Design review: an antibody Fv against UPF0367 protein tsr0804

Target, from Cyanophyceae: MYTIDLILRHVPMPVSIERKESAAAMAVYQQIQQAMASGTPTFLELTCDRQVGKKLTVLTSEIVAVQMADKDAPSSTISRGGFFAQLVQQTSN

Starting Fv: VH: EVQLVQSGAEVKKPGASVKVSCKASGYTFTRSTIHWVRQAPGQGLEWMGRIIIYDGNTNYAQKFQGRVTMTRDTSISTAYMELSRLRSDDTAVYYCARDLFDYWGQGTLVTVSS VL: QSVLTQPPSVSEAPRQRVTISCSGSSSISSNSLMHWYQQLPGKAPKLLIYYNSNRAAGVSDRFSGSKSGTSASLAISGLQSEDEADYYCAAWHFSLGEWVFGGGTKLTVL

Folding the sequences together gives this model.
């Protein structure tokens, strides 16, 4: 299971979605990356494989950062959350 | 149904300016991005730039920087593209398109001739 | 044409399969997502494929897209005379900060 975490401007916690397959997770990561760079689309709708039927709509201009990680990876030095959580706190003011 | 309806064809002389309108309906206009794409006769599609309707932020292709201005009027759900200092190679059909180019206007022919 | 290169034309017989290539130059990122548009004669372009392989609403499953590295393909199976059109690939160019379109491919169904 792969996680994609977004830091949103003025939101104190990351927003997360999950994908079962690495290719699907990479596709979502690339969609978000392109949206942040191009400003297009203005609103990005995201779904989650773990929470079926959940829809998350994000204003693209409010995305500060995006991270993809293998949830099942054993590495603690690349773990989702540590550095990313610190970044969220810095941007939430 | 989503629609983008553009203003009519125009004939201009070199050195003039043209302003093309794109009226949106069938969706929340302020939640979209409007692109402008042109196509010279017998040629391919050329991206000119886009405007984020929510805040009016623009991004212009380098080729058109300094000659193009994109604006919107949210009260009438209309986007505008103005191209100045026209020359004969600006003769093209000008399209507006939404978001990931999922809906397109019908196109506006602009002819620049002396 | 400089960033995204397409063959100027392709042709194939009815009911056969054709592919249209779109080759990214070295300046485009392998992370760029490819999109495909159909333009019927005298009409505005229509979205066919977005994010490499997703079909737009209402688009036949005869159309499919794929991408490997900076190169992408649009495949059309069961060719019909209604498929005669110009086909464009497009991508966001991260370094230029611009959208780029391929030069277009004219499909003829013989």
């Amino acid at each position: 299971m792969y996680t994609i975490d977004l830091i949103l401007r003025h939101v104190p916690m990351p927003v997360s979605i999950e994908r079962k397959e690495s290719a699907a997770a990479m596709a979502v990561y690339q969609q978000i990356q392109q949206a942040m760079a191009s400003g297009t689309p203005t609103f990005l709708e995201l779904t989650c494989d773990r929470q079926v039927g959940k829809k998350l709509t994000v204003l693209t201009s409010e995305i500060v950062a995006v991270q993809m990680a293998d949830k099942d990876a054993p590495s603690s030095t690349i773990s989702r959350g540590g550095f990313f959580a610190q970044l969220v706190q810095q941007t939430s003011n | 149904e989503v629609q983008l309806v553009q203003s009519g064809a125009e004939v201009k002389k070199p050195g003039a300016s043209v302003k093309v309108s794109c009226k949106a309906s069938g969706y929340t206009f302020t939640r979209s991005t409007i692109h402008w794409v042109r196509q010279a006769p017998g040629q391919g599609l050329e991206w000119m730039g886009r405007i984020i309707i929510y805040d009016g932020n623009t991004n212009y292709a380098q080729k058109f920087q300094g000659r193009v201005t994109m604006t919107r009027d949210t009260s009438i759900s209309t986007a505008y593209m103005e191209l100045s200092r026209l020359r004969s190679d600006d003769t093209a059909v000008y399209y507006c398109a939404r978001d990931l180019f999922d809906y397109w206007g019908q196109g506006t022919l602009v002819t620049v001739s002396s | 044409q400089s960033v995204l290169t397409q063959p100027p034309s392709v042709s194939e017989a009815p009911r056969q399969r054709v592919t249209i290539s779109c080759s990214g130059s070295s300046s485009i990122s392998s992370n760029s997502l490819m999109h495909w548009y159909q333009q019927l004669p005298g009409k505005a372009p229509k979205l066919l494929i977005y994010y490499n392989s997703n079909r737009a609403a209402g688009v036949s499953d005869r159309f499919s897209g794929s991408k490997s590295g900076t190169s992408a393909s649009l495949a059309i199976s069961g060719l019909q005379s209604e498929d005669e059109a110009d086909y464009y690939c497009a991508a966001w160019h991260f370094s230029l900060g611009e959208w780029v379109f391929g030069g277009g491919t004219k499909l003829t169904v013989l």

The site comprised a helical stretch (Q30, Q31, Q33, Q34, A37, S38), the following loop (G39 to T42) and strand residues F43, L44, T57 and L59. The light chain (LC) mainly faced the helix, and the heavy chain (HC) the loop and strands. Binder residues carry HC or LC and are numbered sequentially along each chain; unprefixed residues are the target's. Every structure and outcome here was computed rather than measured. Each mutant was compared with the baseline, the best design up to that point.

1. HC S32G + LC W99F. The serine's backbone had hydrogen-bonded to T42, and the tryptophan had packed against S38 and T40. The short version: no predicted change in binding, so the baseline stood. The glycine only grazed T42 and the smaller ring kept just S38, suggesting that the lost contacts mattered little.

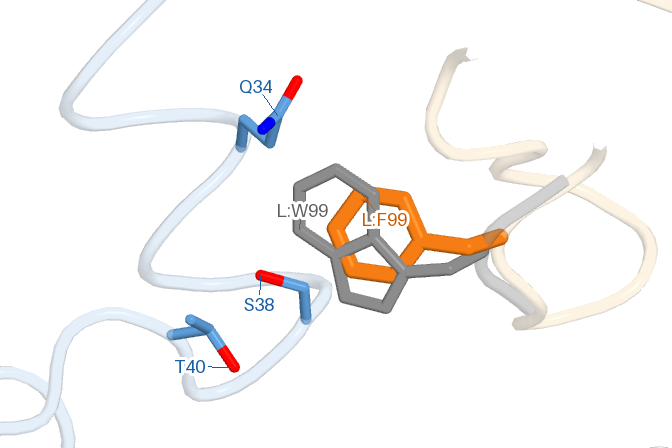
LC W99F beside Q34, S38 and T40, with the old side chain gray, the new one orange and target residues blue. Here and below, any dashes link polar atoms that lie close in one sampled model; the text counts only contacts that most of the models share.

2. LC F94E. This CDR-L3 phenylalanine had lain against Q33, Q34 and A37. The model expected binding to fall, and the swap was dropped. No reliable pose emerged, but a charged carboxylate is plausibly a poor substitute for a ring covering an uncharged helix face.

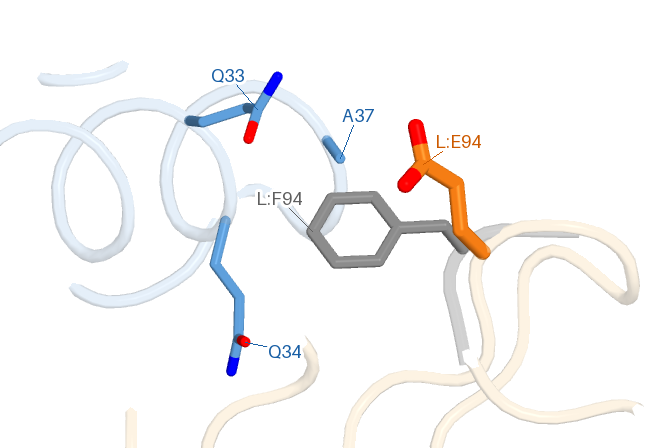
LC F94E with Q33, Q34 and A37.

3. LC S30G + LC Y51R. The serine had brushed Q30, while the CDR-L2 tyrosine had rested on Q31. The pair amounted to a predicted downgrade and was discarded. The complex could not be placed confidently. Trading a flat ring for a flexible cation may have hurt, as may loosening CDR-L1 with glycine.

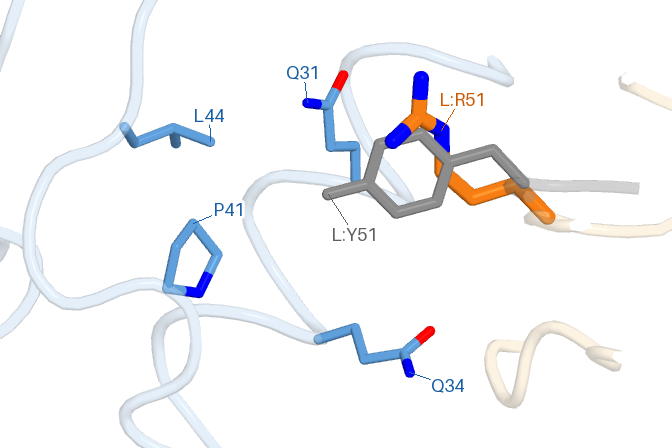
LC Y51R with Q31, Q34, P41 and L44.

4. LC N54Q + LC F94Y. The asparagine had made no lasting target contact; the phenylalanine had covered Q33, Q34 and A37. Taken as a whole, this mutant was predicted to bind more tightly, and it became the baseline. The tyrosine preserved the packing and added a hydrogen bond to the Q34 backbone, while the glutamine found no steady partner. That hinted at a benefit from a ring with a polar tip, although neither swap was tested alone.

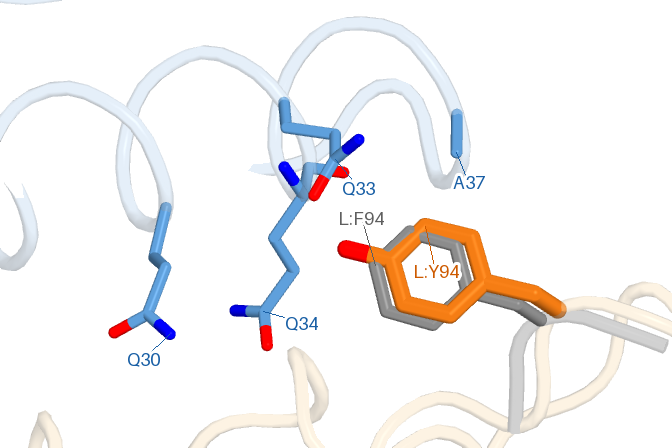
LC F94Y with Q30, Q33, Q34 and A37.

5. HC S32A + HC Y54L. In this baseline the serine only skimmed T42, and the CDR-H2 tyrosine sat against L59. Predicted affinity was raised, and both swaps were carried forward. Alanine still skimmed T42 and leucine still met L59. An aliphatic partner may have suited L59, but the unchanged contacts did not explain the gain.

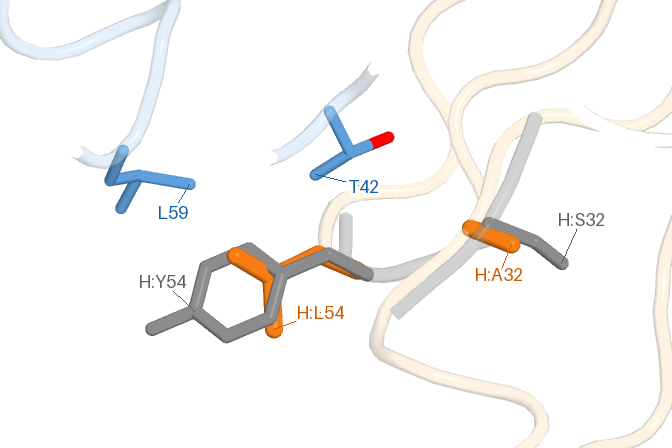
HC S32A + HC Y54L with T42 and L59.

6. LC L33Y + LC Y51M. The CDR-L1 leucine had nestled against Q30, Q31 and Q34, with the tyrosine also on Q31. These swaps were expected to weaken binding greatly and were rejected. There was no dependable pose to inspect. Reshaping two residues that shared Q31 may have spoiled the fit to the helix.

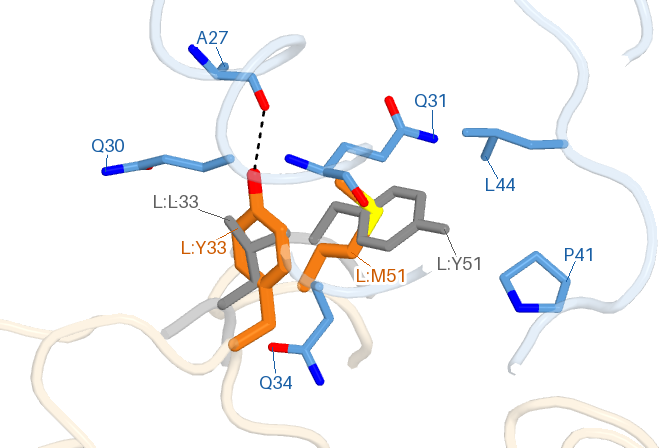
LC L33Y + LC Y51M with Q30, Q31, Q34 and nearby residues.

7. HC L54G + LC N31G. The leucine had touched L59, and the asparagine had hydrogen-bonded to Q30. In short, predicted binding was worse, so the baseline remained. The L59 contact and the Q30 bond disappeared, and LC Y94 lost Q33. Glycine presumably left both ends of the site without a side chain to engage.

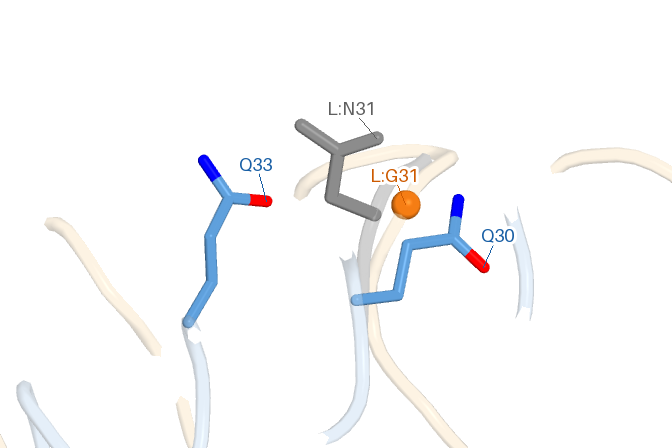
LC N31G with Q30 and Q33.

8. LC A56P. This CDR-L2 alanine had had no steady contact with the target. The model expected binding to hold, and the swap was not kept. Proline made no steady contact either, so any stiffening of the backbone probably lay too far away to matter.

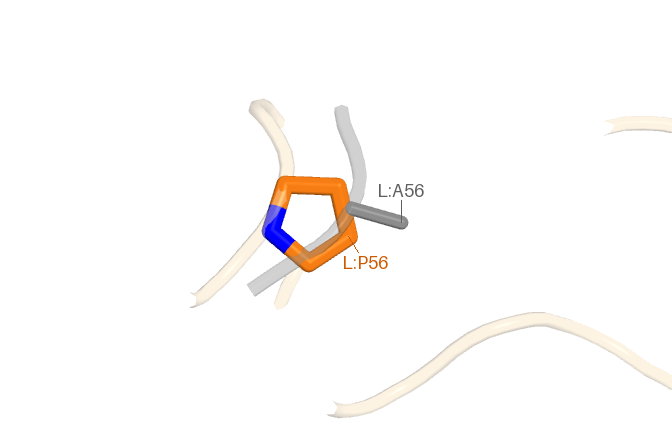
LC A56P, with no target residue close enough to be drawn.

9. LC L33F + LC Y94W. The leucine had spanned Q30, Q31 and Q34; the tyrosine had covered Q33, Q34 and A37 and bonded to the Q34 backbone. This was a steep predicted downgrade and was set aside. Phenylalanine packed on Q30 and Q31 and made a backbone hydrogen bond to Q34. Tryptophan kept the tyrosine's packing but not its bond, and LC W99 lost touch with Q34. Two enlarged side chains may have crowded that glutamine.

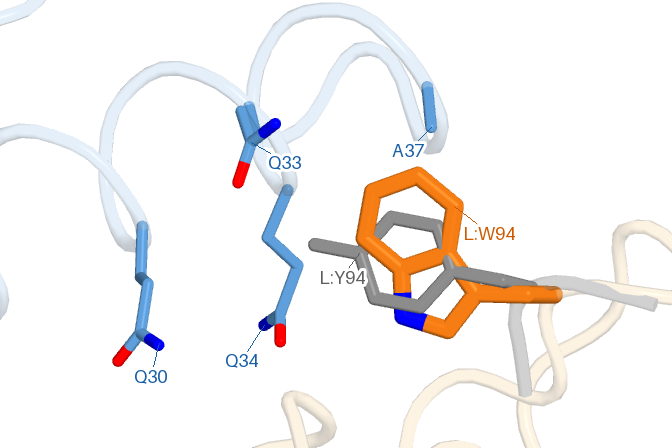
LC Y94W with Q30, Q33, Q34 and A37.

10. LC S30D. The serine had made only glancing contact with Q30. Taken alone, this mutant was predicted to bind about as tightly as the baseline, which stayed in place. Aspartate was equally peripheral, probably leaving its charge in solvent.

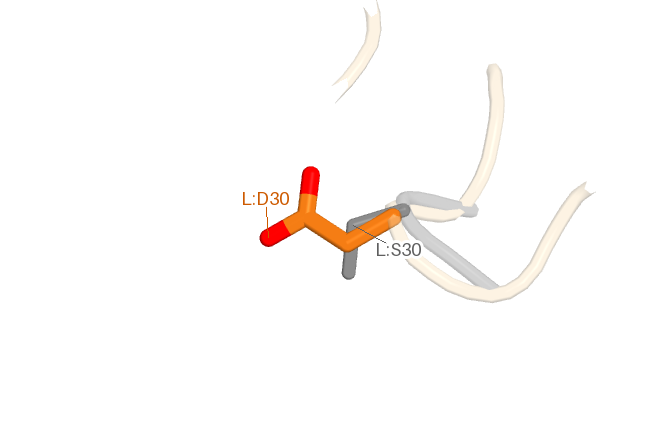
LC S30D, with no target residue near enough to show.

11. HC L54W + LC L33V. The HC leucine had packed on L59, and the LC leucine on Q30, Q31 and Q34. Predicted affinity was sharply lowered, and neither swap was kept. Tryptophan left L59 and merely grazed F43, valine lost Q31, and HC T33 lost its bond to the G39 backbone. The indole may have been too bulky, the valine too short, or both.

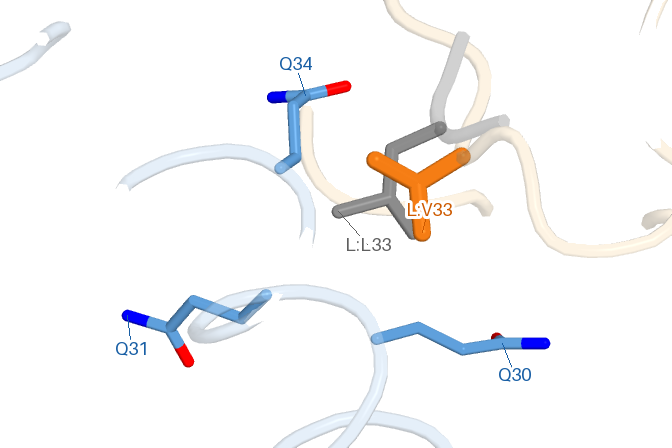
LC L33V with Q30, Q31 and Q34.

12. LC N31Y. The asparagine had supplied a hydrogen bond to Q30. The swap was expected to weaken binding and was dropped. Tyrosine packed on Q30 instead of bonding to it. HC L54 gained T42, but HC T33 lost its G39 bond and LC Y94 lost Q33. The ring seemingly shifted the fit where a small polar group had sufficed.

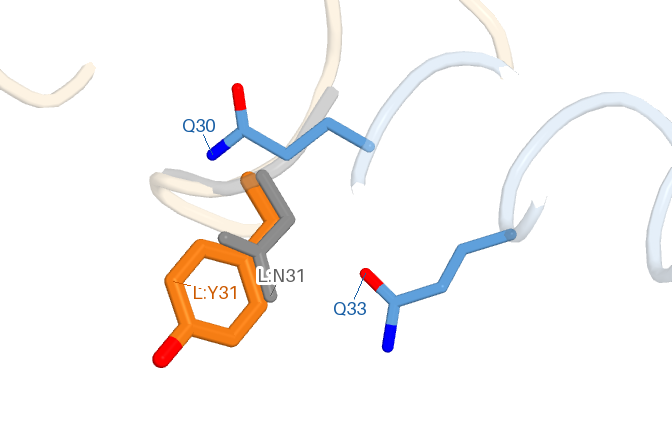
LC N31Y with Q30 and Q33.

13. HC L100Y + LC Y94M. The CDR-H3 leucine had scarcely reached Q34, whereas the tyrosine had covered Q33, Q34 and A37 and bonded to the Q34 backbone. The short version: much worse predicted binding, with the baseline retained. The pose was too uncertain to read. Methionine lacks both ring and hydroxyl, though added bulk in CDR-H3 could also have been responsible.

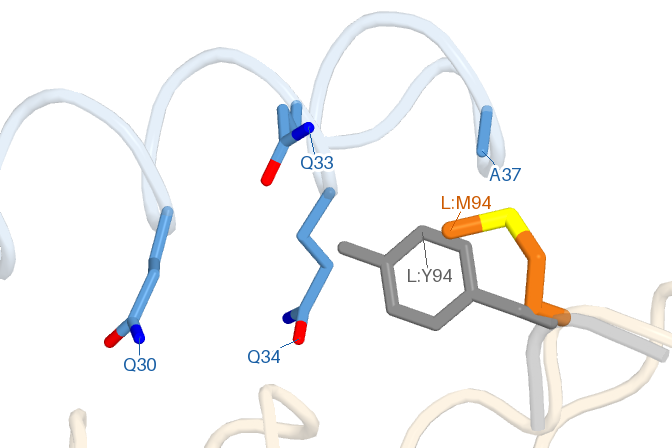
LC Y94M with Q30, Q33, Q34 and A37.

14. LC S30D + LC N31D. The serine had brushed Q30, and the asparagine had hydrogen-bonded to it. The model expected binding to hold, so the baseline did not move. LC D30 had no steady contact, but LC D31 preserved the bond. Aspartate matches asparagine in size and can accept a hydrogen bond from glutamine, which probably explained the tolerance.

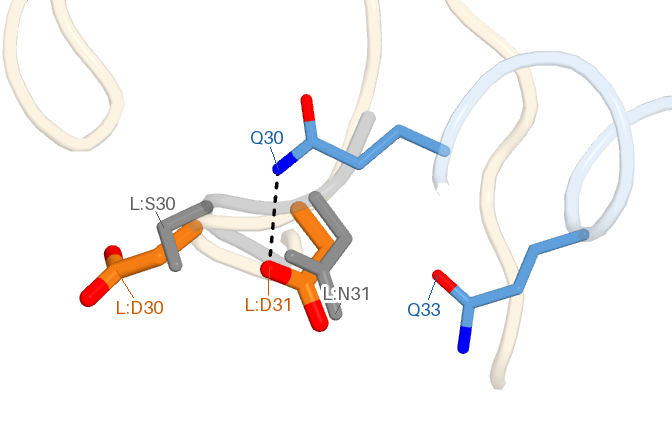
LC S30D + LC N31D with Q30 and Q33.

15. HC T33A. This CDR-H1 threonine had bonded to the G39 backbone, packed on T40 and bonded to T42 through both side chain and backbone. The swap was a predicted upgrade and became the baseline. Alanine kept only the backbone bond to T42, but HC D99 in CDR-H3 gained bonds to both the backbone and side chain of T42. The smaller residue apparently made room for a carboxylate that served T42 better.

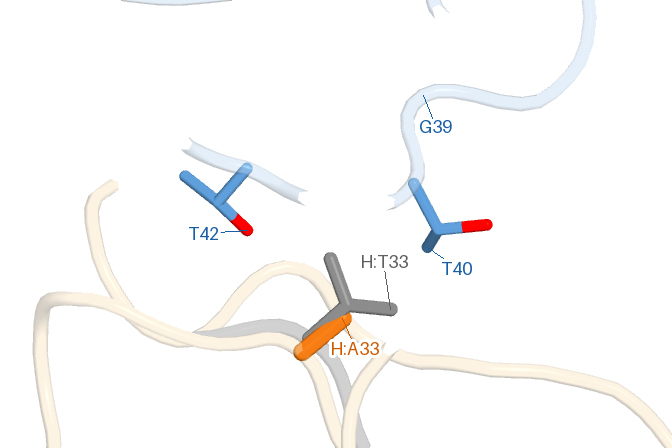
HC T33A with G39, T40 and T42.

16. HC I52G + LC L33V. The CDR-H2 isoleucine had rested on G39, and the leucine on Q30, Q31 and Q34. This mutant was predicted to bind far less tightly and was rejected. Glycine lost G39, while valine kept all three partners and added a backbone bond to Q34. HC D99 gained packing on T42, HC L100 on T40, and LC S30 a backbone bond to Q30. However, HC R50 lost its bond to S38, HC L54 left L59, and LC N31 lost its bond to Q30. Removing the isoleucine may have unseated CDR-H2, although the valine could have contributed.

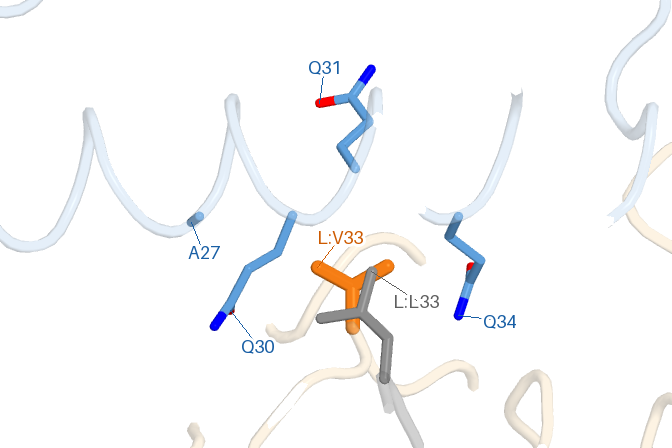
LC L33V with A27, Q30, Q31 and Q34.

The best design was mutant 15, carrying HC S32A + HC T33A + HC Y54L + LC N54Q + LC F94Y. It was predicted to bind far better than the starting Fv, with moderate confidence in the modelled interface.

Final Fv: VH: EVQLVQSGAEVKKPGASVKVSCKASGYTFTRAAIHWVRQAPGQGLEWMGRIIILDGNTNYAQKFQGRVTMTRDTSISTAYMELSRLRSDDTAVYYCARDLFDYWGQGTLVTVSS VL: QSVLTQPPSVSEAPRQRVTISCSGSSSISSNSLMHWYQQLPGKAPKLLIYYNSQRAAGVSDRFSGSKSGTSASLAISGLQSEDEADYYCAAWHYSLGEWVFGGGTKLTVL

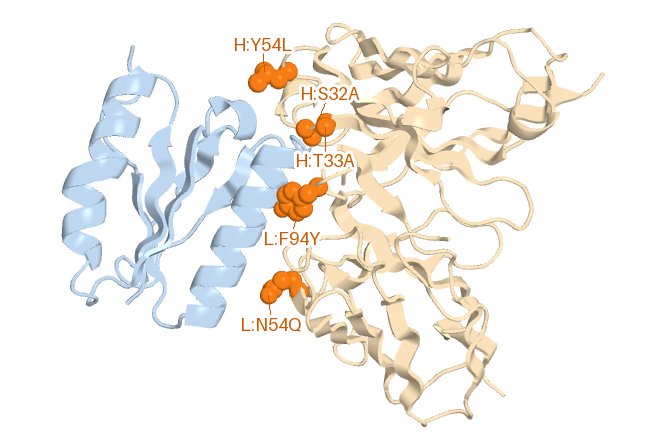
The final complex, with the target pale blue, the binder pale orange and side chains that differ from the start as orange spheres.

Along the helix, the predictions favored an aromatic at LC 94, preferably tyrosine, covering Q34 and A37, and a small hydrogen-bonding residue, asparagine or aspartate, at LC 31 for Q30. They also favored keeping LC L33 and LC Y51 against the glutamines. Every mutant that altered LC L33 fared far worse, though each carried a second swap. LC W92 packed on Q34, A37 and S38, and LC H35 bonded to Q34, but neither was varied.

At the loop and strands, the predictions favored alanine at HC 33, leaving HC D99 to bond with T42, and medium-sized aliphatics at HC 52 and HC 54 for G39 and L59, the latter preferences resting on paired swaps. HC R31 on F43, HC H35 on T40 and HC R50 on the S38 backbone completed the interface. LC 30 and LC 56 tolerated aspartate and proline, respectively. The clearest things to avoid were glutamate at LC 94 and tyrosine at LC 31, followed, less certainly, by glycine at HC 52 and either glycine or tryptophan at HC 54.